The target was a bacterial NAD(P)-binding domain-containing protein.

Target sequence: MNDTIAVIGATRGTGLAAMRQLIDAGRPATAVVRSVEKARGLFGDKATLVYGDVTRPETLAQAIDPDWAGIVFTVDITGGIAGRGMFASREKIRAVMYGGLVNTVEACKQRGFKGRLVLLSTIGLSIPSTGMKILNWVKPGLRDHSIDKAEYLKKSGLDWTVVRAGILNDKPGGAHALTITGEDRPLEMRYQIARADLARVMLACVTDPAISKREFSVFWGEAGHDSDAELAAKLAALAG

Starting minibinder, 76 residues: SSHAKEIAPPEAVFAKDFAKHKAAYVKIVNKVNADGSLGDDEKDKKRDEALLGFLYNSDKADAVLDKGIRKVLGLN

The predicted pose of the binder on its target:
């Protein structure tokens, strides 16, 4: 295995934050993208850019390098949904979010990938809340697709980590200590996390042996900042 | 009766305000999507801010409000 981390979902949101952190740290990074030209505009020559569409399995089999240290999977369907109804159809959302994960897992197995797949999920899948109802309305079937994709990954035979993020915002990272727990939380505004903080956690999960085949929730705690050693200790506490 | 009003008004006020918050969210998202001057990153940021606003204003949910919320969202 090489030191490369691949990001699937690299051009937006948490995936973009992860790519920027890898680049800023001078770490080997590959962006798996639907448009290499658009990704060149974001990353220049500072990352490897590979074509891959999670809805087209053959493109993933060609994109995946079995020697990558890990994959950070942040694929989502963004809001800004076409015209009437404003939201992507349940079928389109399922094809991208769930189907995209399935196709990625199967391509990883076909290629002999031995690294870890770190999957972005959400808090609130097991606890009813108005926030989850809103998200399911915005992205029809979101709860079910999120449950199904995590279960598919867990049964795949790959090494994996599932990260249940609190409500995402775009505030600066590094201003909060993080709460990391095996327990779920309702999708409520008191459980937030900046995309930059989440990206840092997901990147740390790629090689940390303590969280192989673990699922956990992460969101902001008190004002402050976890050192790398403090973050590693919080992740290690999940194991026991 | 005044006792019945005291039991109902927070729920009724929330349900009406929830519909307003949904409509405000929809209006912002439509405007952002149609704005050709915004790049993809800026559109994502503005849609996210709109969603956070909707979540923030709706963060008073309890079991009594659930039926009204489901109706406004078109959920059964």

All structures here were computer models, and the effects on binding were predicted from them rather than measured.

The first step was L55V+A61Q, and all told, this variant was predicted to bind far more weakly than the starting design. L55, on the binder's second helix, had nestled against target G131, I134, I167 and M189, while A61 had no lasting contact. The variant could not be placed reliably on the target. Valine may have been too short for that largely nonpolar patch, though the mutations were not tested separately.

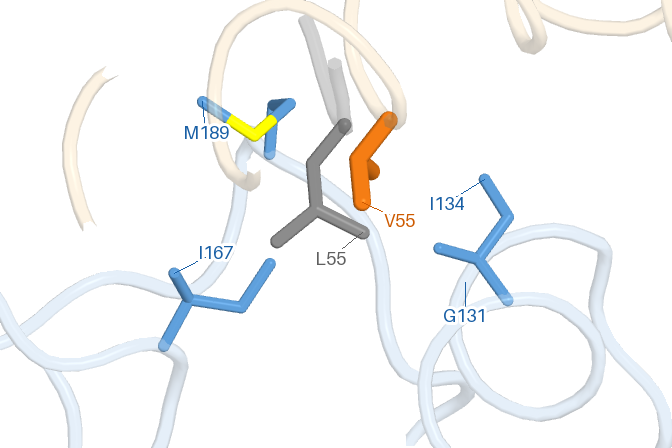
L55V beside target G131, I134, I167 and M189, with the old side chain gray, the new one orange and target residues blue. The close-ups each come from a single predicted structure, whose polar contacts are dashed; a bond that most other predictions lack is treated as absent in the text.

For Y56F+D59S+L73M, predicted affinity was lower than the starting design's. Binder positions 56 and 59 still touched target M189, but serine lacked the hydrogen bond that D59 had made to its backbone. Position 73 stayed out of the interface. The binder also shifted, and its V29 left target M86. The missing hydrogen bond was a plausible cause, though not an isolated one.

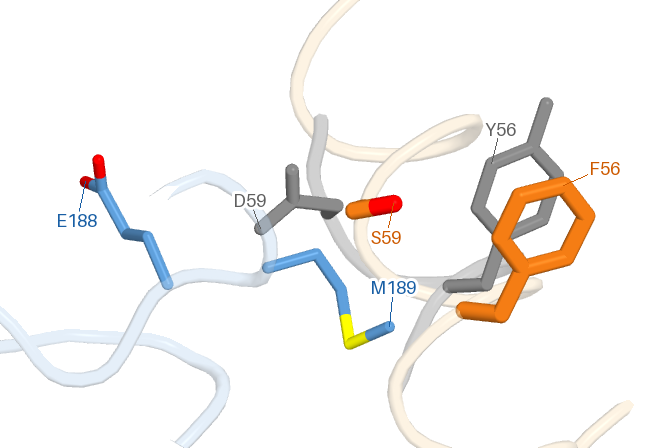
D59S and Y56F with target E188 and M189.

The binder bearing K45Q+I69V fell far short of the starting design in predicted binding. No dependable binding position emerged. Neither original second-helix residue had touched the target consistently, so the contacts did not explain the drop.

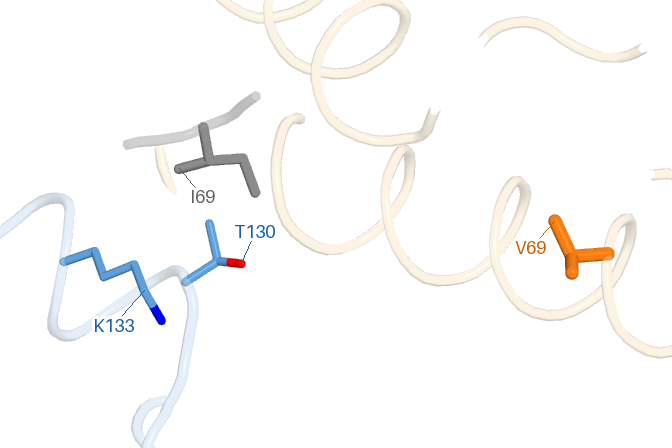
I69V laid onto the earlier design's pose, near target T130 and K133.

D44R+L55V+A61N left the design a much weaker predicted binder, again without a trustworthy placement. Binder D44 had formed a salt bridge with target R12, and arginine would put a positive charge in its place. L55V again shortened a well-packed side chain, while position 61 had no regular contact to lose. Either of the first two mutations could have been responsible.

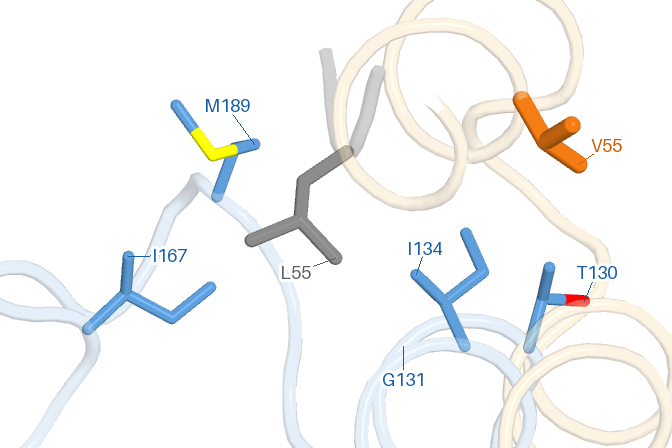
L55V laid onto the earlier design's pose, with target T130, G131, I134, I167 and M189.

For N33H, we expected stronger binding than the starting design's. N33, on the binder's first helix, had made no steady contact, whereas histidine grazed target A82. Binder D59 also came to rest against target E188. The larger ring may have helped the binder settle, although its own contact was faint. This variant became the best design so far.

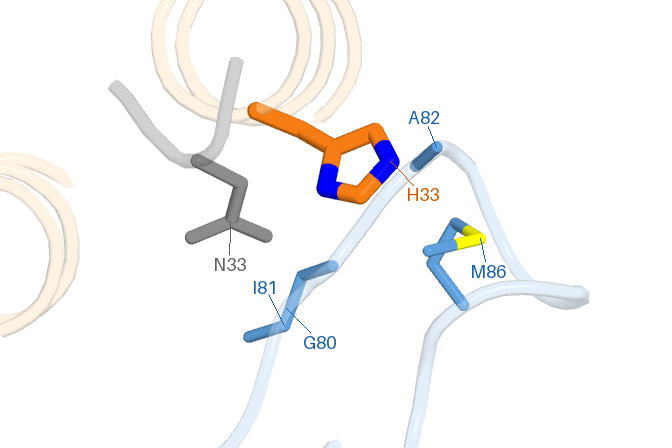
N33H with target G80, I81, A82 and M86.

The short version for D59N: likely much worse binding than the best design so far. Asparagine still touched target M189, but lost both the hydrogen bond to its backbone and the contact with target E188. The two side chains are nearly the same size, which suggested that this loop favored aspartate's charged carboxylate, a stronger hydrogen-bond acceptor than an amide.

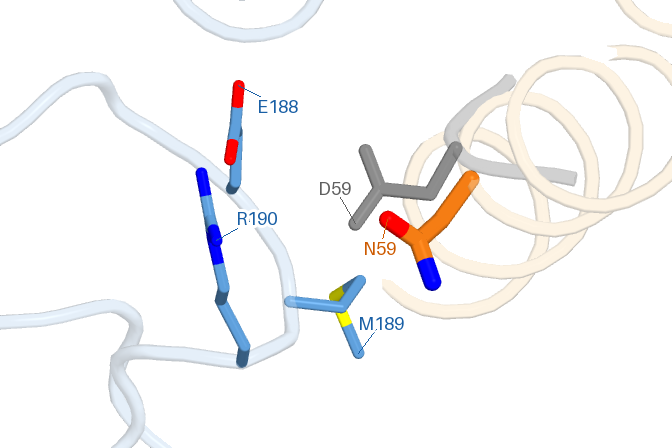
D59N with target E188, M189 and R190.

All told, the R47K variant bound far more weakly in the predictions than the best design so far. R47, on the binder's second helix, had brushed target G79 and G80, and lysine brushed only G79. The charge was preserved, so arginine's reach or flat guanidinium group may have mattered, but such light contacts did not account for so large a loss.

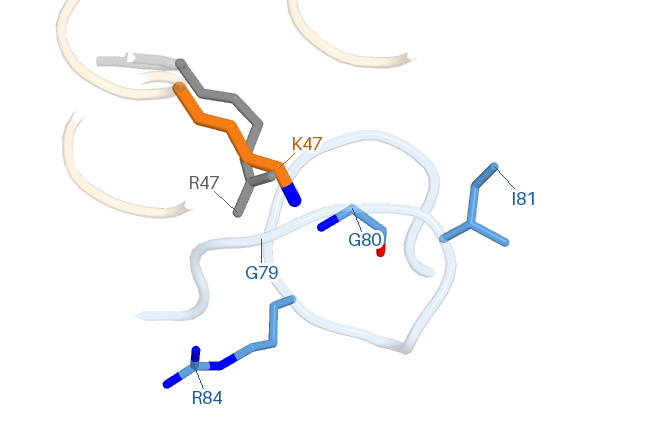
R47K with target G79, G80, I81 and R84.

Predicted affinity for F18Y+N30K+S58I was similar to that of the best design so far. On the binder's first helix, Y18 kept phenylalanine's contacts with target T130 and I134, and K30 just reached target F87. On the second, I58 pressed against T130 and I134, which serine had only skimmed. Binder H33 gained contact with target F87, while binder F54 lost target W137. Gains and losses may have cancelled, and the mutations were not kept.

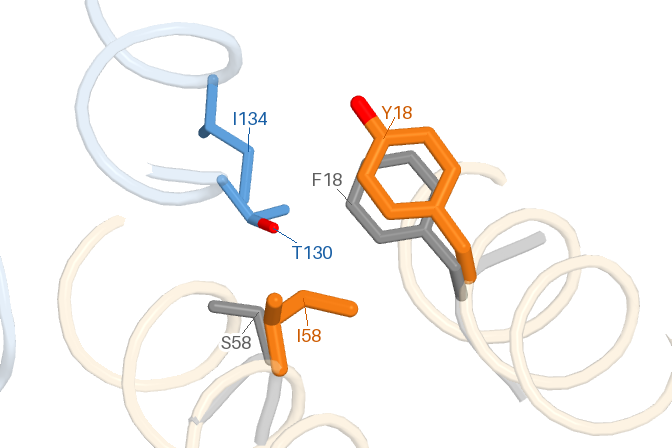
F18Y and S58I with target T130 and I134.

The binder bearing L55K was predicted to underperform the best design so far by a wide margin. Lysine still lay against target I167 and M189 but no longer met G131 or I134. This single mutation suggested that the patch needed leucine's shape and nonpolar bulk, which neither a slender charged chain nor the shorter valine tried earlier would supply.

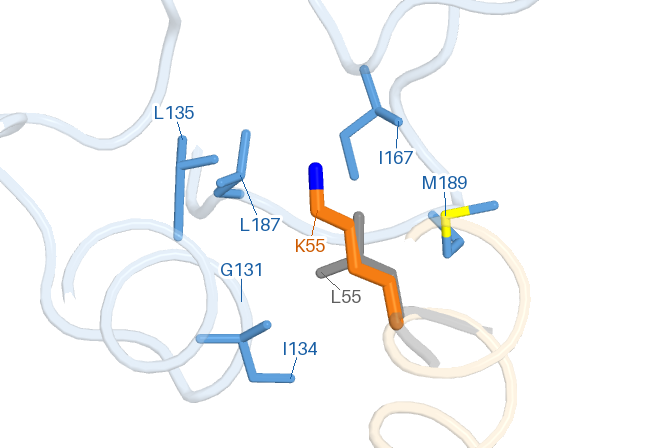
L55K with target G131, I134, L135, I167, L187 and M189.

V26Q+L51R+S58T left the binder much weaker in the models than the best design so far. Binder R51 kept leucine's contact with target L135 and added a hydrogen bond to the backbone of target L168, but it sat near the similarly charged target R195. Binder Q26 added target M86 to its contact with W137, and binder T58 closed in on target T130 and I134. Elsewhere, binder V29 and H33 gained target F87, while binder D59 lost target E188. Charge repulsion, or polar groups entering nonpolar surroundings, may have outweighed the added contacts.

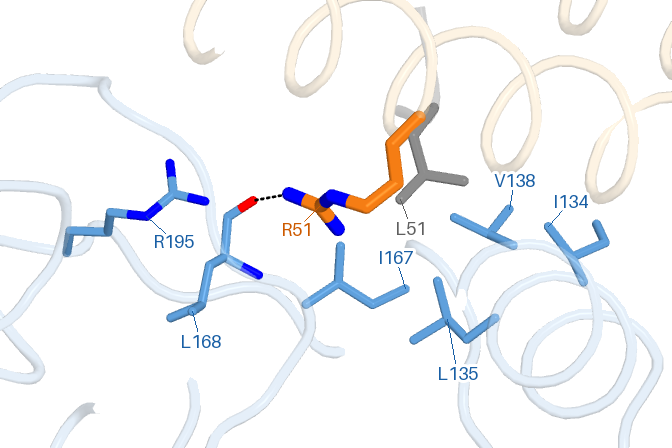
L51R with target I134, L135, V138, I167, L168 and R195.

For K22R+Y25Q+D59L, we expected far weaker binding than that of the best design so far. The models gave no convincing arrangement of the complex. Binder K22 and Y25, both on the first helix, had rested on target W137, with Y25 also covering V138. Glutamine removed that aromatic ring, and leucine at 59 could not hydrogen-bond to the target M189 backbone. The blame could not be divided among the three.

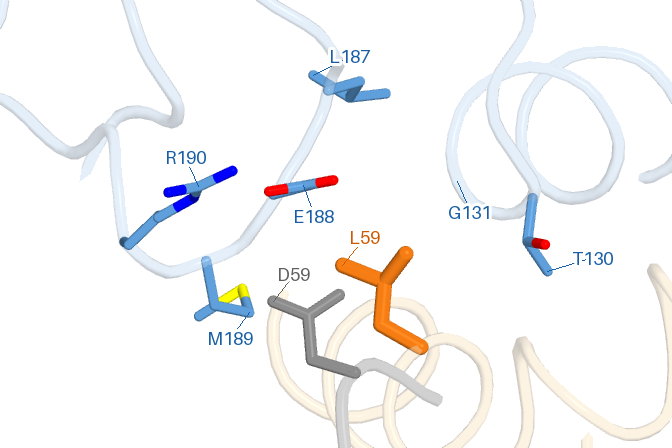
D59L with target T130, G131, L187, E188, M189 and R190.

The short version for Y25L+K45R: likely much worse binding than the best design so far. Here too the binder's position was uncertain. Leucine was nonpolar but lacked the broad ring that binder Y25 had laid against target W137 and V138. That seemed the likelier cause, since binder K45 had no persistent contact, although position 45 had also changed in an earlier variant that fared badly.

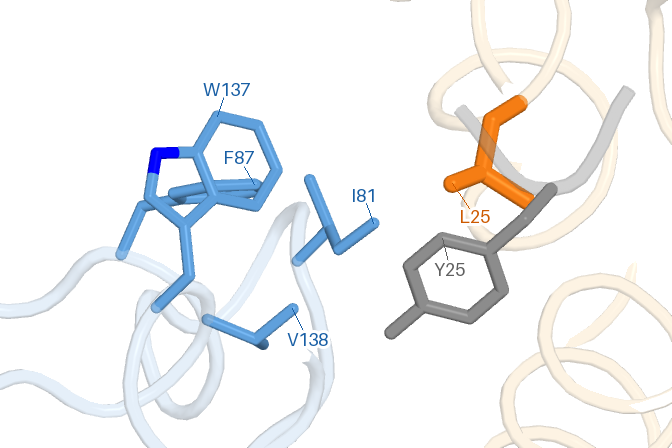
Y25L with target I81, F87, W137 and V138.

All told, V29Y+D59I was predicted to bind far more weakly than the best design so far, and it found no credible fit. Binder V29 had leaned on target I81, where tyrosine may have been too bulky. Isoleucine at 59 had no polar group for the target M189 backbone, which could have been enough to explain the loss.

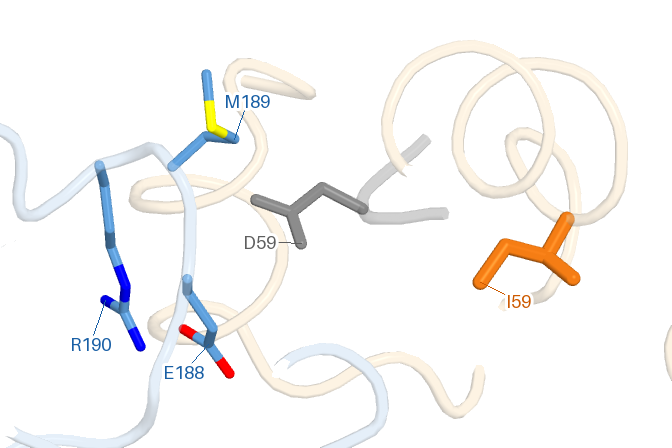
D59I laid onto the earlier design's pose, with target E188, M189 and R190.

With D59M, predicted affinity was far lower than for the best design so far. Methionine touched target T130 and G131 as well as E188 and M189, but gave up the backbone hydrogen bond. The binder shifted, so that its F18 lost contact with target T130 and its D62 lost a hydrogen bond to the same residue. Extra packing apparently could not replace aspartate's polar anchor.

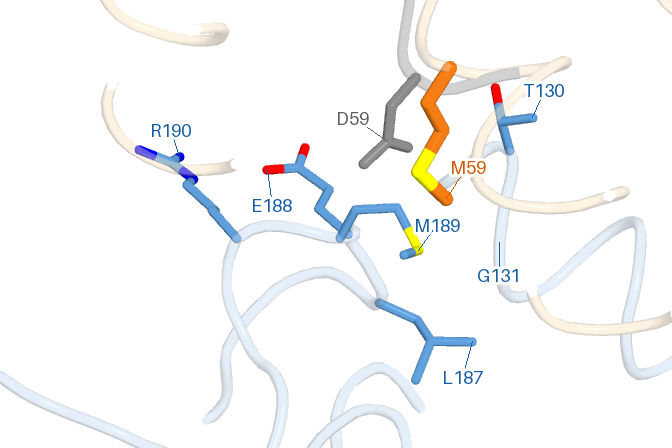
D59M with target T130, G131, L187, E188, M189 and R190.

The binder bearing N30Y+D48E outperformed the best design so far in predicted binding. Y30 gave the first helix a new contact with target M86, where asparagine had offered nothing stable. On the second helix, E48 preserved aspartate's salt bridge with target R195, although it lay near the negative target D170. Aromatic packing against methionine and glutamate's longer reach could each have helped. Both mutations were carried forward with N33H.

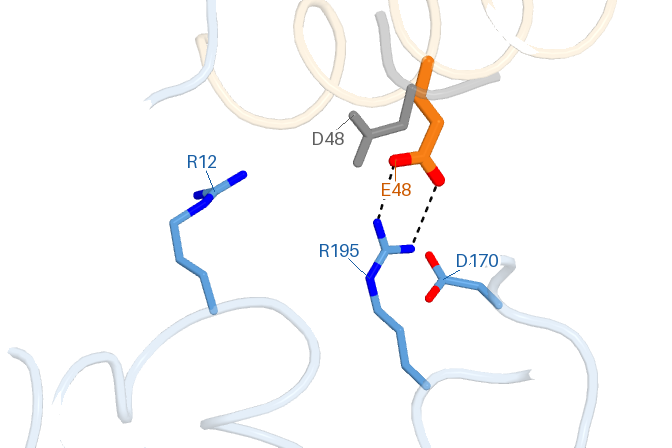
D48E with target R12, D170 and R195.

E48W+L52V+D62N left the design a weaker predicted binder than the best design so far. Binder W48 lay against target L168 and hydrogen-bonded to its backbone, but the salt bridge to target R195 was gone. Binder V52 still touched target M189, and binder N62 kept the hydrogen bond to target T130. Elsewhere, binder D41 paired with target K38, while binder L51 slipped off target L135. The new interactions apparently did not repay the losses, though no one mutation could be singled out.

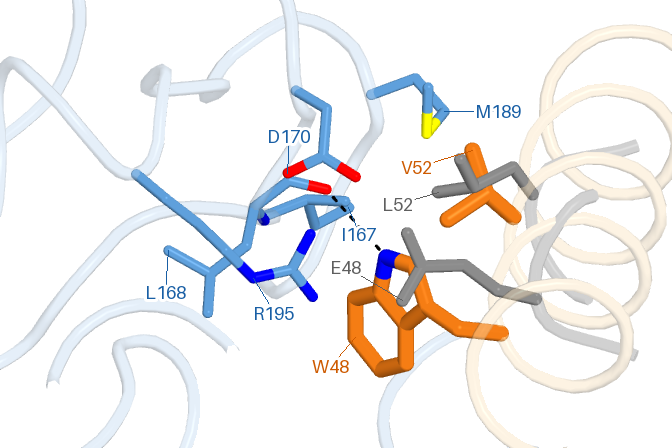
E48W and L52V with target I167, L168, D170, M189 and R195.

For H33N+Y56H, we expected binding to be weaker than that of the best design so far. Binder H33 had by then settled against target M86, and restoring asparagine removed that contact. Binder H56 met target M189 more fully than tyrosine had. Since N33H alone had helped earlier, its reversal was the more likely cause.

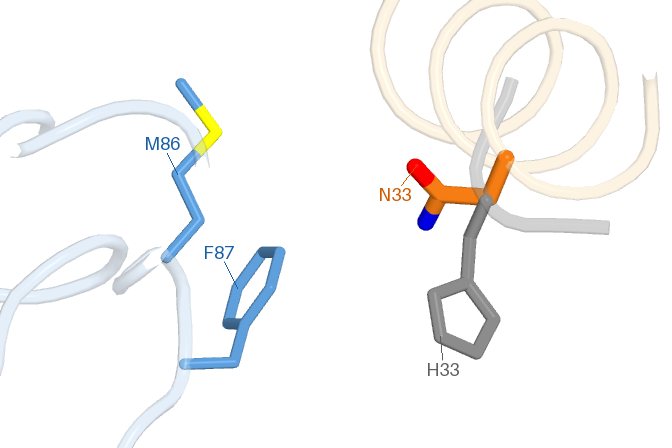
H33N with target M86 and F87.

The short version for P10L+Y56H+S58A: likely better binding than the best design so far. The contacts did not explain the gain. Binder position 10 stayed clear of the target, H56 only grazed target M189, and A58 skimmed target T130 and I134 as serine had. Leucine and alanine suit helices better than proline and serine, so a steadier binder fold was one possibility. All three mutations were kept.

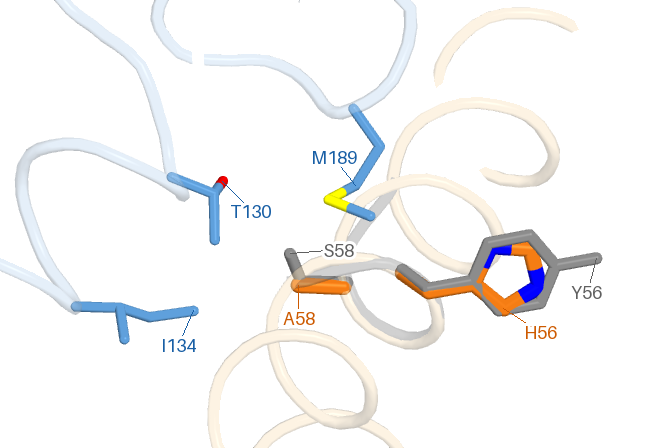
S58A and Y56H with target T130, I134 and M189.

That variant was the best overall, carrying P10L+N30Y+N33H+D48E+Y56H+S58A. It had a confidently modelled interface and was predicted to bind far better than the starting design.

Final sequence: SSHAKEIAPLEAVFAKDFAKHKAAYVKIVYKVHADGSLGDDEKDKKREEALLGFLHNADKADAVLDKGIRKVLGLN

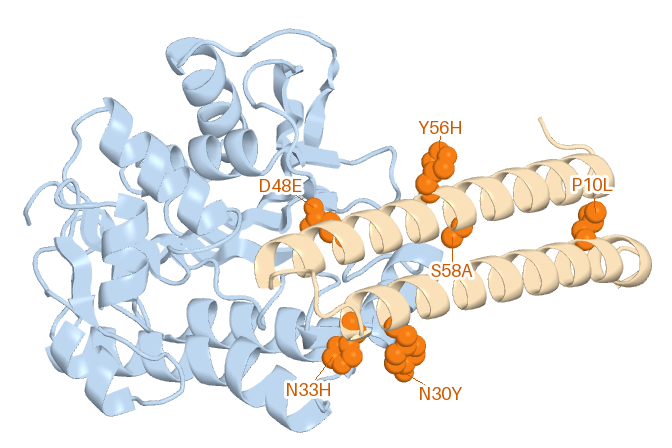
The final complex, with the target pale blue, the binder pale orange and side chains differing from the start as orange spheres.

The predictions favored a nonpolar interface held by a few polar anchors. The clearest preferences, each tested by single mutations, were binder L55 against target G131, I134, I167 and M189, binder D59 at the target M189 backbone, and binder R47, which ended up against target A82 and G83. Evidence from combined mutations pointed to an aromatic residue at binder 25 over target W137 and V138, a nonpolar one at 51 against target L135, and acidic residues at 44 and 48 facing target R12 and R195. Binder F18, F54 and D62 completed the contacts around target T130 and I134. Near target M86 and F87, histidine at binder 33 was favored, and tyrosine at 30 was part of an improved variant.

The predictions argued against replacing D59, shortening or charging L55, swapping R47 for lysine, and bringing positive charge close to target R12 or R195. Extra contacts were no guarantee of better predicted binding, especially when they came at the cost of a salt bridge or the backbone hydrogen bond.